# Fitting a minibinder to the Smg homolog of Neisseria meningitidis

Let's begin with the surface we want to cover. On the Protein Smg homolog from Neisseria meningitidis serogroup B, it is a mostly helical patch, with methionines, leucine and glycine along its middle and acidic side chains around its edges. A 63-residue minibinder lays two helices across it.

Here is the target: MTEVIAYLIEHFQDFDTCPPPEDLGMLLEEAGFDTMEIGNTLMMMEVLLNSSEFSAEPADSGALRVYSKEETDNLPQEVMGLMQYLIEEKAVSCEQREIIIHALMHIPGDEITVDTAKVLTLLLLWANKSELPVLVGDELMSALLLDNKPTMN

And here is the starting binder: GLEEKLERLKRLKLWFKNQFLKALRKNKNAENAEEIARKVKKKMKFFSKYFTKQIEEVEKLLQ

Backbone model:
Amino acid sequence: MTEVIAYLIEHFQDFDTCPPPEDLGMLLEEAGFDTMEIGNTLMMMEVLLNSSEFSAEPADSGALRVYSKEETDNLPQEVMGLMQYLIEEKAVSCEQREIIIHALMHIPGDEITVDTAKVLTLLLLWANKSELPVLVGDELMSALLLDNKPTMN
Amino acid sequence: GLEEKLERLKRLKLWFKNQFLKALRKNKNAENAEEIARKVKKKMKFFSKYFTKQIEEVEKLLQ
């Protein structure tokens, strides 16, 4: 999934420049990507697009997000830690955080991992034409590609 | 609009179903075919339920 996303970021400026999913799927198959990974990546993009419409009412009242019992039952602590890191680094807005969490709550629980959350984050930032500084983008990309989690310090 | 979104959701529901069915066919003789099939079928069940819910929500808004 990460390799498909890297291809999309490299070949398309944002989501609006991508062809429809059917045509994009064909392009990805011609590039040699696995059929299941293509399906998974394009499905995650669709989930994010629909989640963007759901999260139209962000009520941000603080630096820490209070998670519901359903969320804590389904979201690993490291995923919640990633969300906090992204907010503290100003890599995502509170609205974008809620879109990512909503999308995560719509995938099967055993697939809710730090890697999936990183994938959804990259897709959302790319789709929204977010202006990350090159240095901050490199640090985020390193965190997403490495198994090491950033520390709170 | 909403009518265009509804047609897109229905088209994508079918497209994703066929994409994952293709993954099943390509892997039916693989060494780990049963594990792959289990994962794919689980994803198909999840995504079918997801699209059905999204389609129902759009249909309610069109009433």

Every structure and change in binding that follows is a computer prediction, not an experimental observation. We compare each mutant with the current lead, the best design so far.

## Gln19Phe

We start on the binder's first helix, where Gln19 hydrogen-bonds to the backbone of target Thr35. Phenylalanine here is computed to be strongly favorable. The ring lies against target Glu29, Thr35, Ile38 and Gly39. Glycine leaves a hollow on a helix surface, and covering it is probably worth more than the lost hydrogen bond. This mutant becomes the current lead.

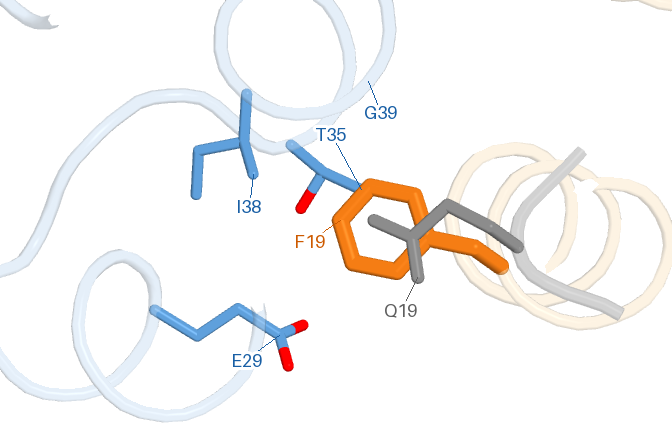
Gln19Phe, with the old side chain gray, the new one orange, and target Glu29, Thr35, Ile38 and Gly39 blue. Only one of the repeated predictions is pictured each time, with dashes for its possible hydrogen bonds; a bond that most other predictions lack is treated as absent in the text.

## Lys43Asn

On the binder's second helix, Lys43 rests on target Met36 and Asn40 and forms a salt bridge with Glu111. The change to asparagine is computed to be unfavorable, so we leave it behind. Its only contact is a hydrogen bond to target Asn40. Lost contacts need not be the whole story, since asparagine also tends to sit poorly in helices.

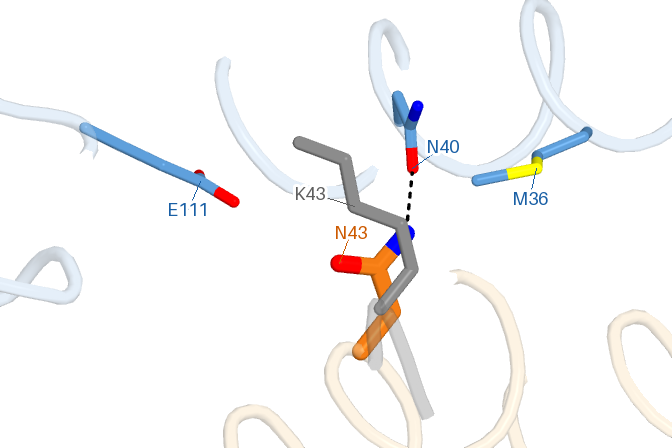
Lys43Asn beside target Met36, Asn40 and Glu111.

## Phe16Trp + Phe46Ile

Now both helices change. Binder Phe16 touches target Leu42 and Met43, while binder Phe46 covers target Met43, Met44, Ile107 and Pro108. Together the substitutions are computed to be strongly unfavorable, and no reliable bound arrangement emerges. Tryptophan may crowd its site, or isoleucine may leave a gap, but we cannot separate the two.

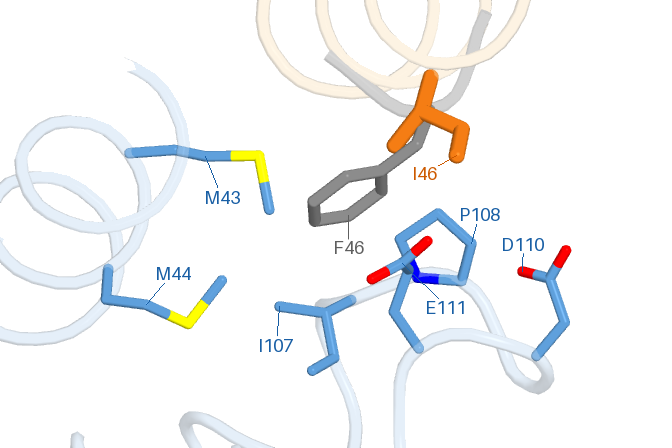
Phe46Ile with target Met43, Met44, Ile107 and Pro108.

## Lys22Arg + Lys43Asn

Both binder lysines form salt bridges, Lys22 with target Glu29 and Lys43 with target Glu111. This mutant is computed to be strongly unfavorable. Arg22 keeps its bridge, and Asn43 touches target Met36 and Asn40, but packing thins elsewhere, including between binder Phe19 and target Glu29. The penalty exceeds that of Lys43Asn alone, suggesting that arginine adds a cost in this combination.

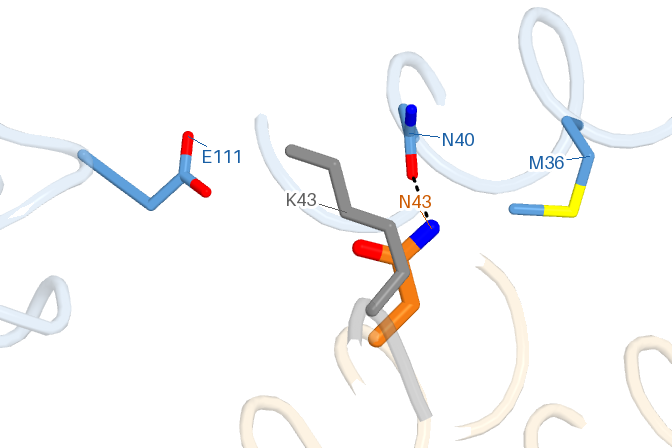
The Lys43Asn half of the pair, with target Met36, Asn40 and Glu111.

## Leu9Tyr

Leu9, on the binder's first helix, only grazes target Glu46 and Asn50. Tyrosine is computed to be neutral, and we keep leucine. The new side chain leans on target Asn50 and hydrogen-bonds to it, while binder Lys5 loses its packing against target Glu53. Perhaps the gain and loss cancel.

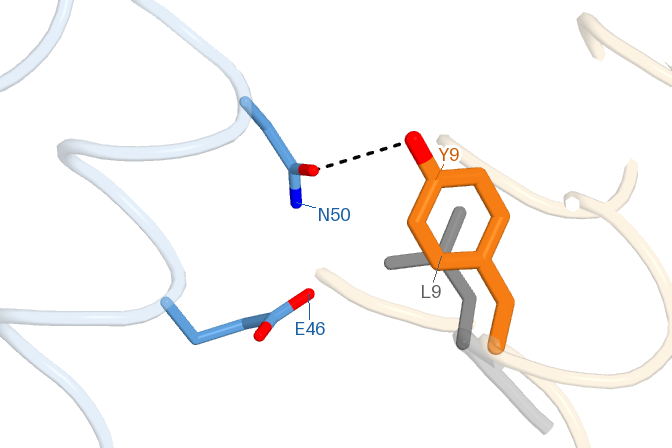
Leu9Tyr near target Glu46 and Asn50.

## Gln54Asn

Across on the second helix, binder Gln54 brushes target Asn50 and His106. Shortening it to asparagine is computed to be unfavorable, even though a hydrogen bond to target Asn50 appears. The contacts don't explain this, although asparagine's weaker preference for helices might.

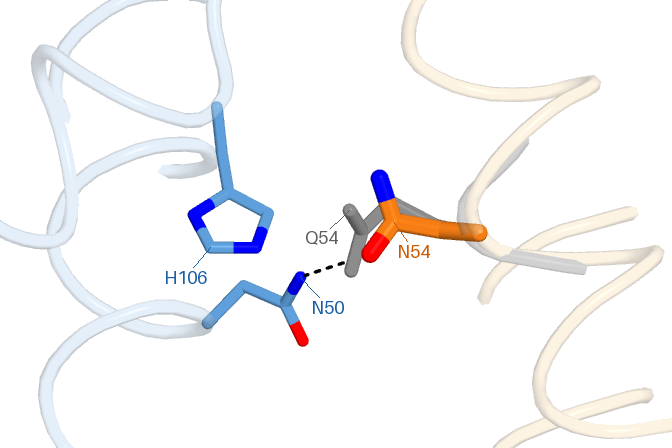
Gln54Asn with target Asn50 and His106.

## Glu57Arg

Further along that helix, binder Glu57 has no lasting contact with the target. Reversing its charge is computed to make little difference. Arginine does reach target Phe54, but a contact this peripheral may be too exposed to matter. The current lead still carries only Gln19Phe.

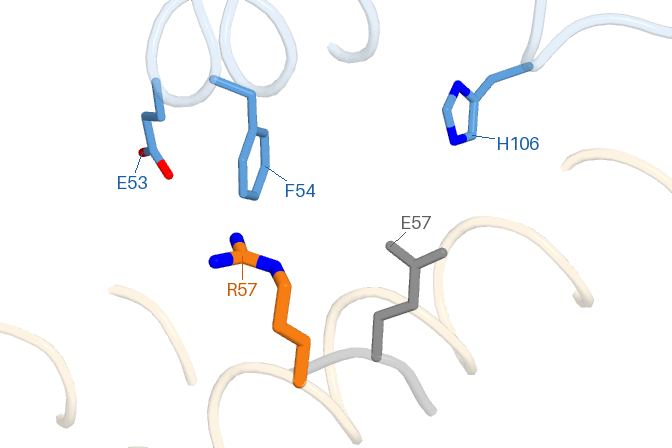
Glu57Arg alongside target Glu53, Phe54 and His106.

## Phe19Tyr + Tyr50Arg

Next we change a ring on each helix. Binder Phe19 lies over target Glu29, Thr35, Ile38 and Gly39. Binder Tyr50 rests on target Met43, Val47 and His106 and hydrogen-bonds to Asn50. The pair is computed to be strongly unfavorable, and the binder can no longer be placed on the target with any certainty. Both substitutions bring polar groups into partly hydrophobic sites, so either could be responsible.

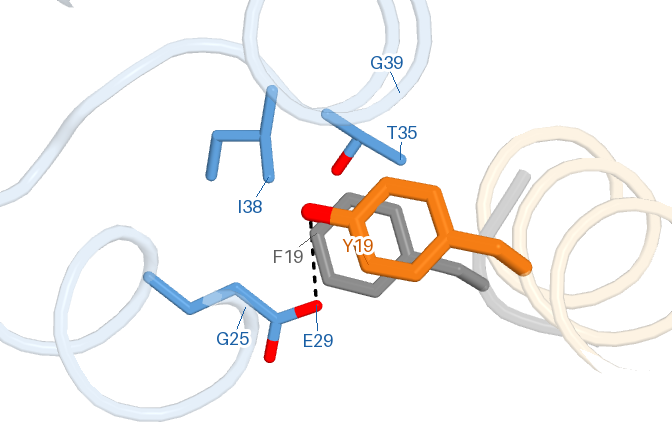
Phe19Tyr with target Gly25, Glu29, Thr35, Ile38 and Gly39.

## Phe20Tyr

On the first helix, binder Phe20 sits against target Met36 and Gly39. Adding a hydroxyl is computed to be favorable. The ring keeps both contacts and gains a hydrogen bond to the backbone of target Asn40, so the likely benefit is a polar anchor on top of the existing packing. Tyr20 joins Phe19 in the current lead.

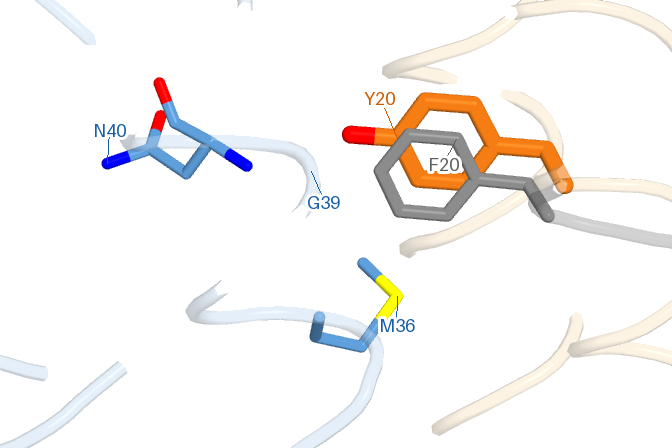
Phe20Tyr beside target Met36, Gly39 and Asn40.

## Tyr50Arg

Here Tyr50Arg comes by itself. Recall that this binder tyrosine covers target Met43, Val47 and His106, with a hydrogen bond to Asn50. Its replacement is computed to be strongly unfavorable. Arginine retains only the contact with target Val47, and neighboring binder Phe46 loses target Met43 and Met44. A flexible, charged chain seems a poor stand-in for a broad ring on this patch. That could account for the earlier pair's result, which leaves the effect of Phe19Tyr unknown.

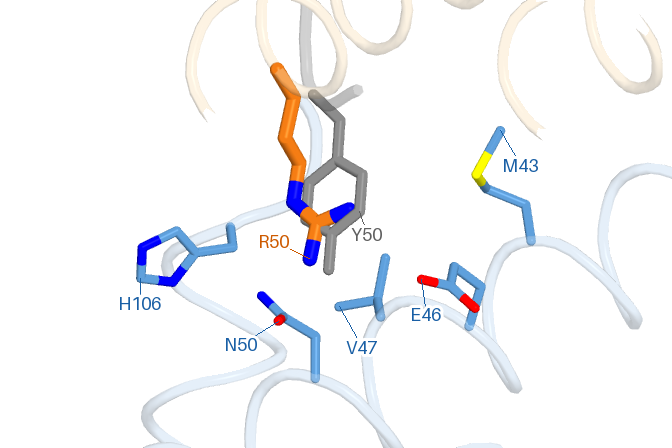
Tyr50Arg with target Met43, Glu46, Val47, Asn50 and His106.

## Lys39Tyr

Binder Lys39, on the second helix, makes only glancing contact with target Met36. A tyrosine in its place is computed to be neutral, so lysine stays. The ring settles against target Met36, Lys149 and Pro150 and hydrogen-bonds to Asn40, while binder Lys43 loses its own hydrogen bond to that asparagine. Several of the added contacts involve the target's C-terminal tail, which may be too mobile to offer much.

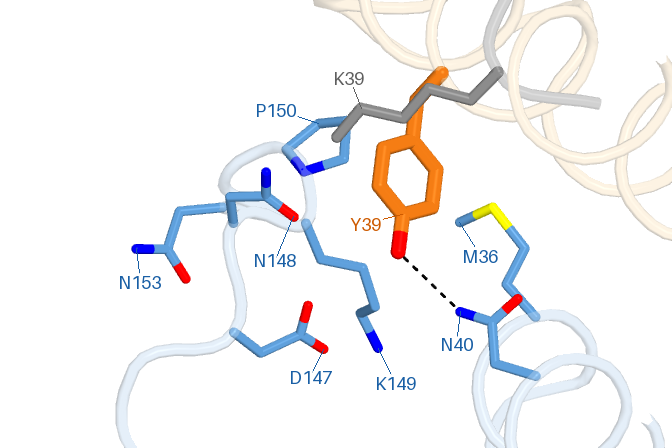
Lys39Tyr near target Met36, Asn40, Lys149 and Pro150.

## Lys39Arg

We stay with binder Lys39, at the fringe of target Met36, and this time preserve the charge. The computed effect is negligible. Arginine reaches Asn153, the target's last residue. As with tyrosine, touching the tail appears to add little, and the current lead is unchanged.

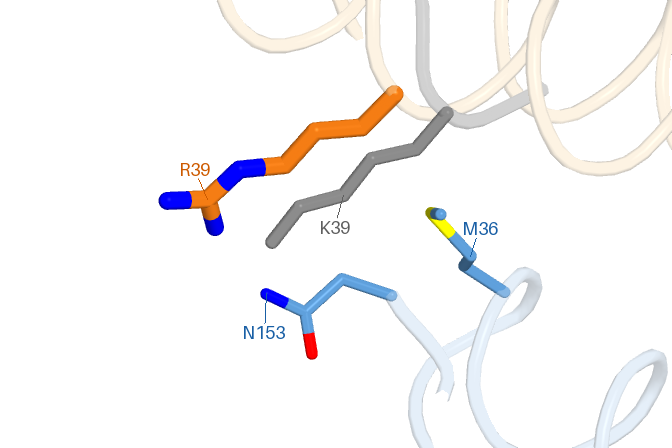
Lys39Arg with target Met36 and Asn153.

## Leu12Ser

Back on the first helix, binder Leu12 nestles among target Pro21, Glu22 and Glu46. The serine mutant is computed to be strongly unfavorable. The small polar side chain scarcely reaches target Glu46, and on the other helix binder Phe46 loses target Met43 and Met44. Leucine's bulk probably both fills this spot and helps seat the binder as a whole.

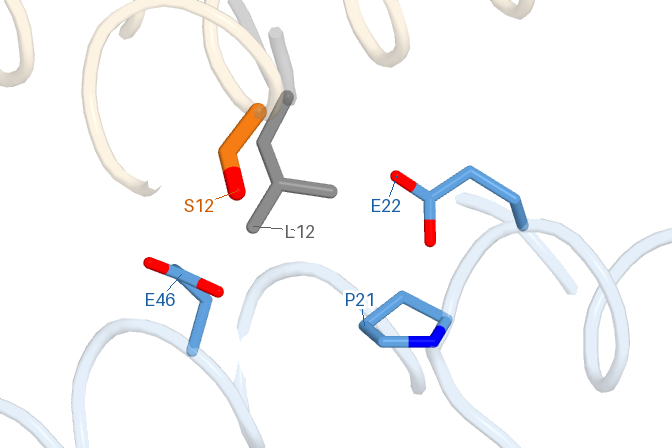
Leu12Ser among target Pro21, Glu22 and Glu46.

## Lys43Gln + Phe47Ala

These positions lie one turn apart on the binder's second helix. In the current lead, Lys43 touches target Met36, hydrogen-bonds to Asn40 and pairs with Glu111, while binder Phe47 presses on target Met43. The combination is computed to be favorable, and both substitutions enter the current lead.

Gln43 lies against target Asn40 and hydrogen-bonds to Glu111, and Ala47 still touches target Met43. Binder Tyr20 gives up target Met36 but adds hydrogen bonds to the Gly39 backbone and to Asn40. Removing a large ring may let the helices settle more comfortably, although we cannot credit either substitution alone.

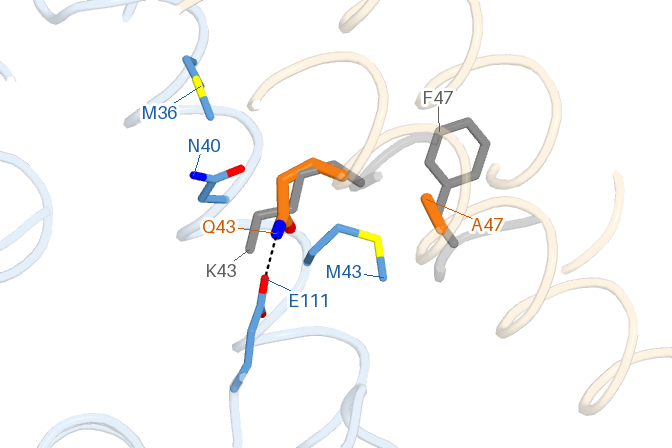
Lys43Gln + Phe47Ala with target Met36, Asn40, Met43 and Glu111.

## Trp15Phe

Binder Trp15, on the first helix, spreads across target Glu22, Gly25 and Leu42. The smaller ring is computed to be neutral, and we retain tryptophan. Phenylalanine touches target Pro21, Glu22 and Leu42, while binder Phe19 picks up the contact with target Gly25. Much the same surface stays covered, which may be why either ring serves.

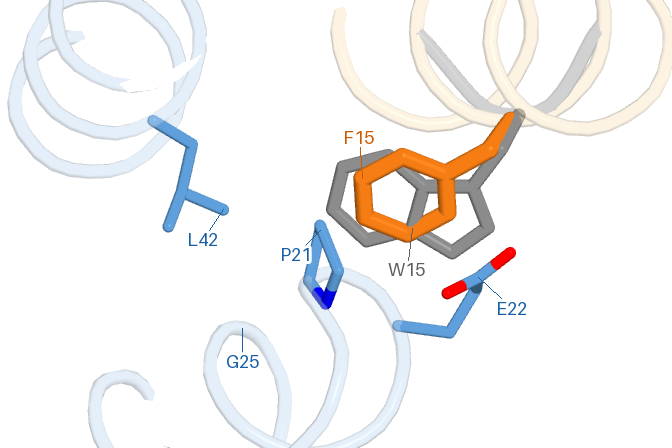
Trp15Phe over target Pro21, Glu22, Gly25 and Leu42.

## Tyr20Arg

Binder Tyr20 now rests on target Gly39, with hydrogen bonds to the backbone of Gly39 and Asn40 and to the Asn40 side chain. Swapping in arginine is computed to change little, so tyrosine remains. Arginine runs along both target residues and keeps a hydrogen bond to Asn40. Its long stem and polar tip apparently supply a similar mix of packing and hydrogen bonding. Notice how differently the same substitution fares at binder position 50, where most contacts disappear.

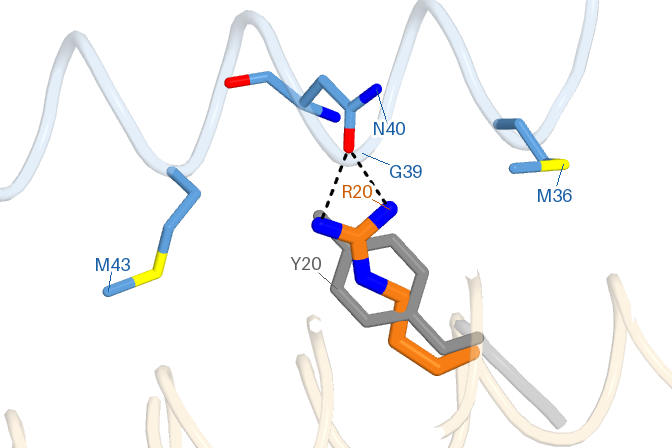
Tyr20Arg with target Met36, Gly39, Asn40 and Met43.

## Gln43Ala

We return to binder position 43, where glutamine touches target Asn40 and hydrogen-bonds to Glu111. Trimming it to alanine is computed to be neutral, and we keep glutamine. Alanine hardly reaches target Asn40, and binder Ala23 gains a contact with target Met36. So the link to Glu111 seems dispensable here. Lysine, glutamine and alanine all suit helices, which supports the idea that asparagine's earlier penalty comes partly from its poor fit to a helix.

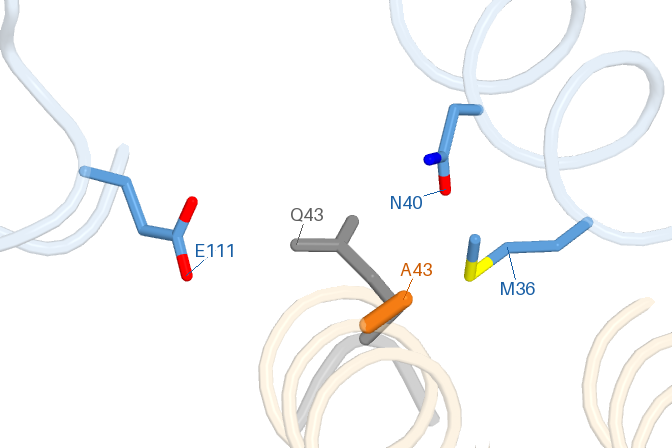
Gln43Ala beside target Met36, Asn40 and Glu111.

## Ala47Ser

One turn along, binder Ala47 sits against target Met43. Serine is computed to leave binding essentially unchanged and is not carried forward. It makes the same contact, with nothing gained or lost elsewhere. The site appears to have room for either small side chain.

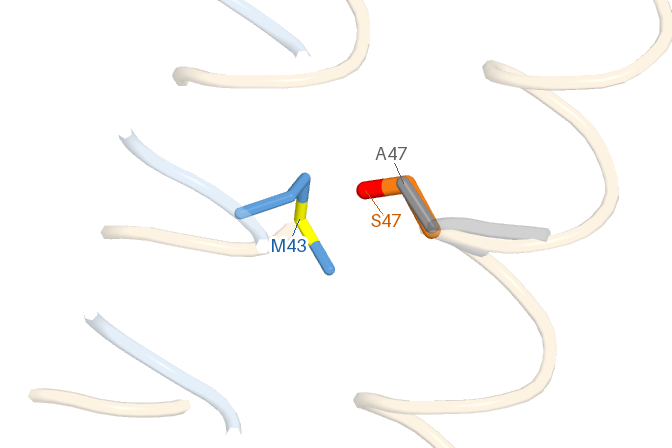
Ala47Ser next to target Met43.

## Lys5Arg + Arg11Pro

Near the start of the binder's first helix, Lys5 forms a salt bridge with target Glu53, and Arg11 forms one with target Glu22. Taken together, the substitutions are computed to be neutral, and neither is kept. Arg5 holds the bridge, packs against target Glu53 and Phe54, and hydrogen-bonds to Asn50. Pro11 has no persistent target contact, and binder Leu12 loses target Glu46. Gains at one position may offset losses at the other, so we shouldn't conclude that proline, which usually disrupts helices, is harmless alone.

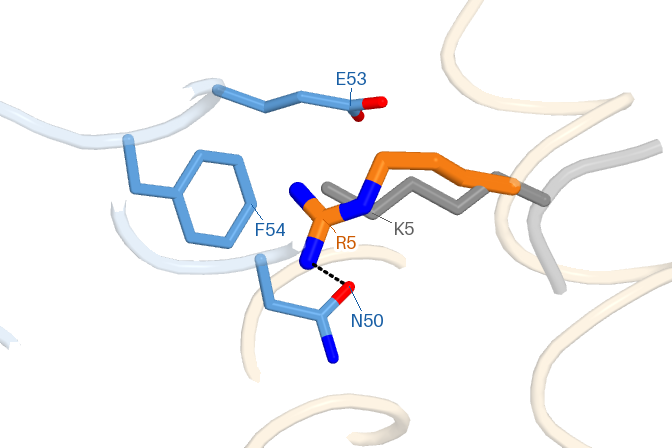
Lys5Arg with target Asn50, Glu53 and Phe54.

## Gln19Phe + Phe20Tyr + Lys43Gln + Phe47Ala

The best design overall carries these four substitutions. Relative to the starting binder, the set is computed to be strongly favorable, and the interface is predicted with confidence.

Here is its sequence: GLEEKLERLKRLKLWFKNFYLKALRKNKNAENAEEIARKVKKQMKFASKYFTKQIEEVEKLLQ

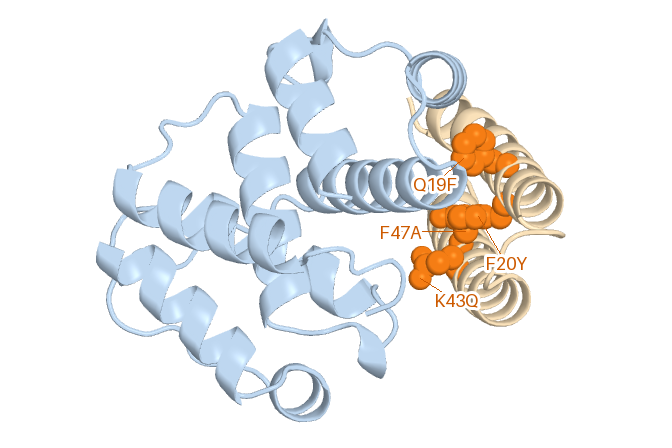
The whole final complex, with the target pale blue, the binder pale orange, and the side chains of Gln19Phe + Phe20Tyr + Lys43Gln + Phe47Ala as orange spheres.

So what does this target want from a binder? The predictions favor nonpolar coverage by both helices, with the clearest evidence at three binder positions. They favor leucine at 12, beside target Pro21 and Glu46; phenylalanine at 19, over target Thr35, Ile38 and Gly39; and tyrosine at 50, against target Met43, Val47 and His106. Binder Phe16 and Phe46 also flank target Met43 and look worth keeping, though we have only seen them changed together.

Around that core, the predictions favor a side chain at binder position 20 that both covers target Gly39 and hydrogen-bonds to Asn40, as tyrosine and arginine do. Binder position 15 accepts tryptophan or phenylalanine. A small residue at 47 does well alongside a helix-friendly one at 43. Basic binder residues meet the acidic rim, although not every salt bridge appears necessary.

Extra contacts from binder positions 9, 39 and 57 bring no clear predicted gain. What the predictions tell us to avoid is a small polar residue in place of binder Leu12, arginine in place of binder Tyr50, and asparagine at positions 43 or 54 of the binder's second helix.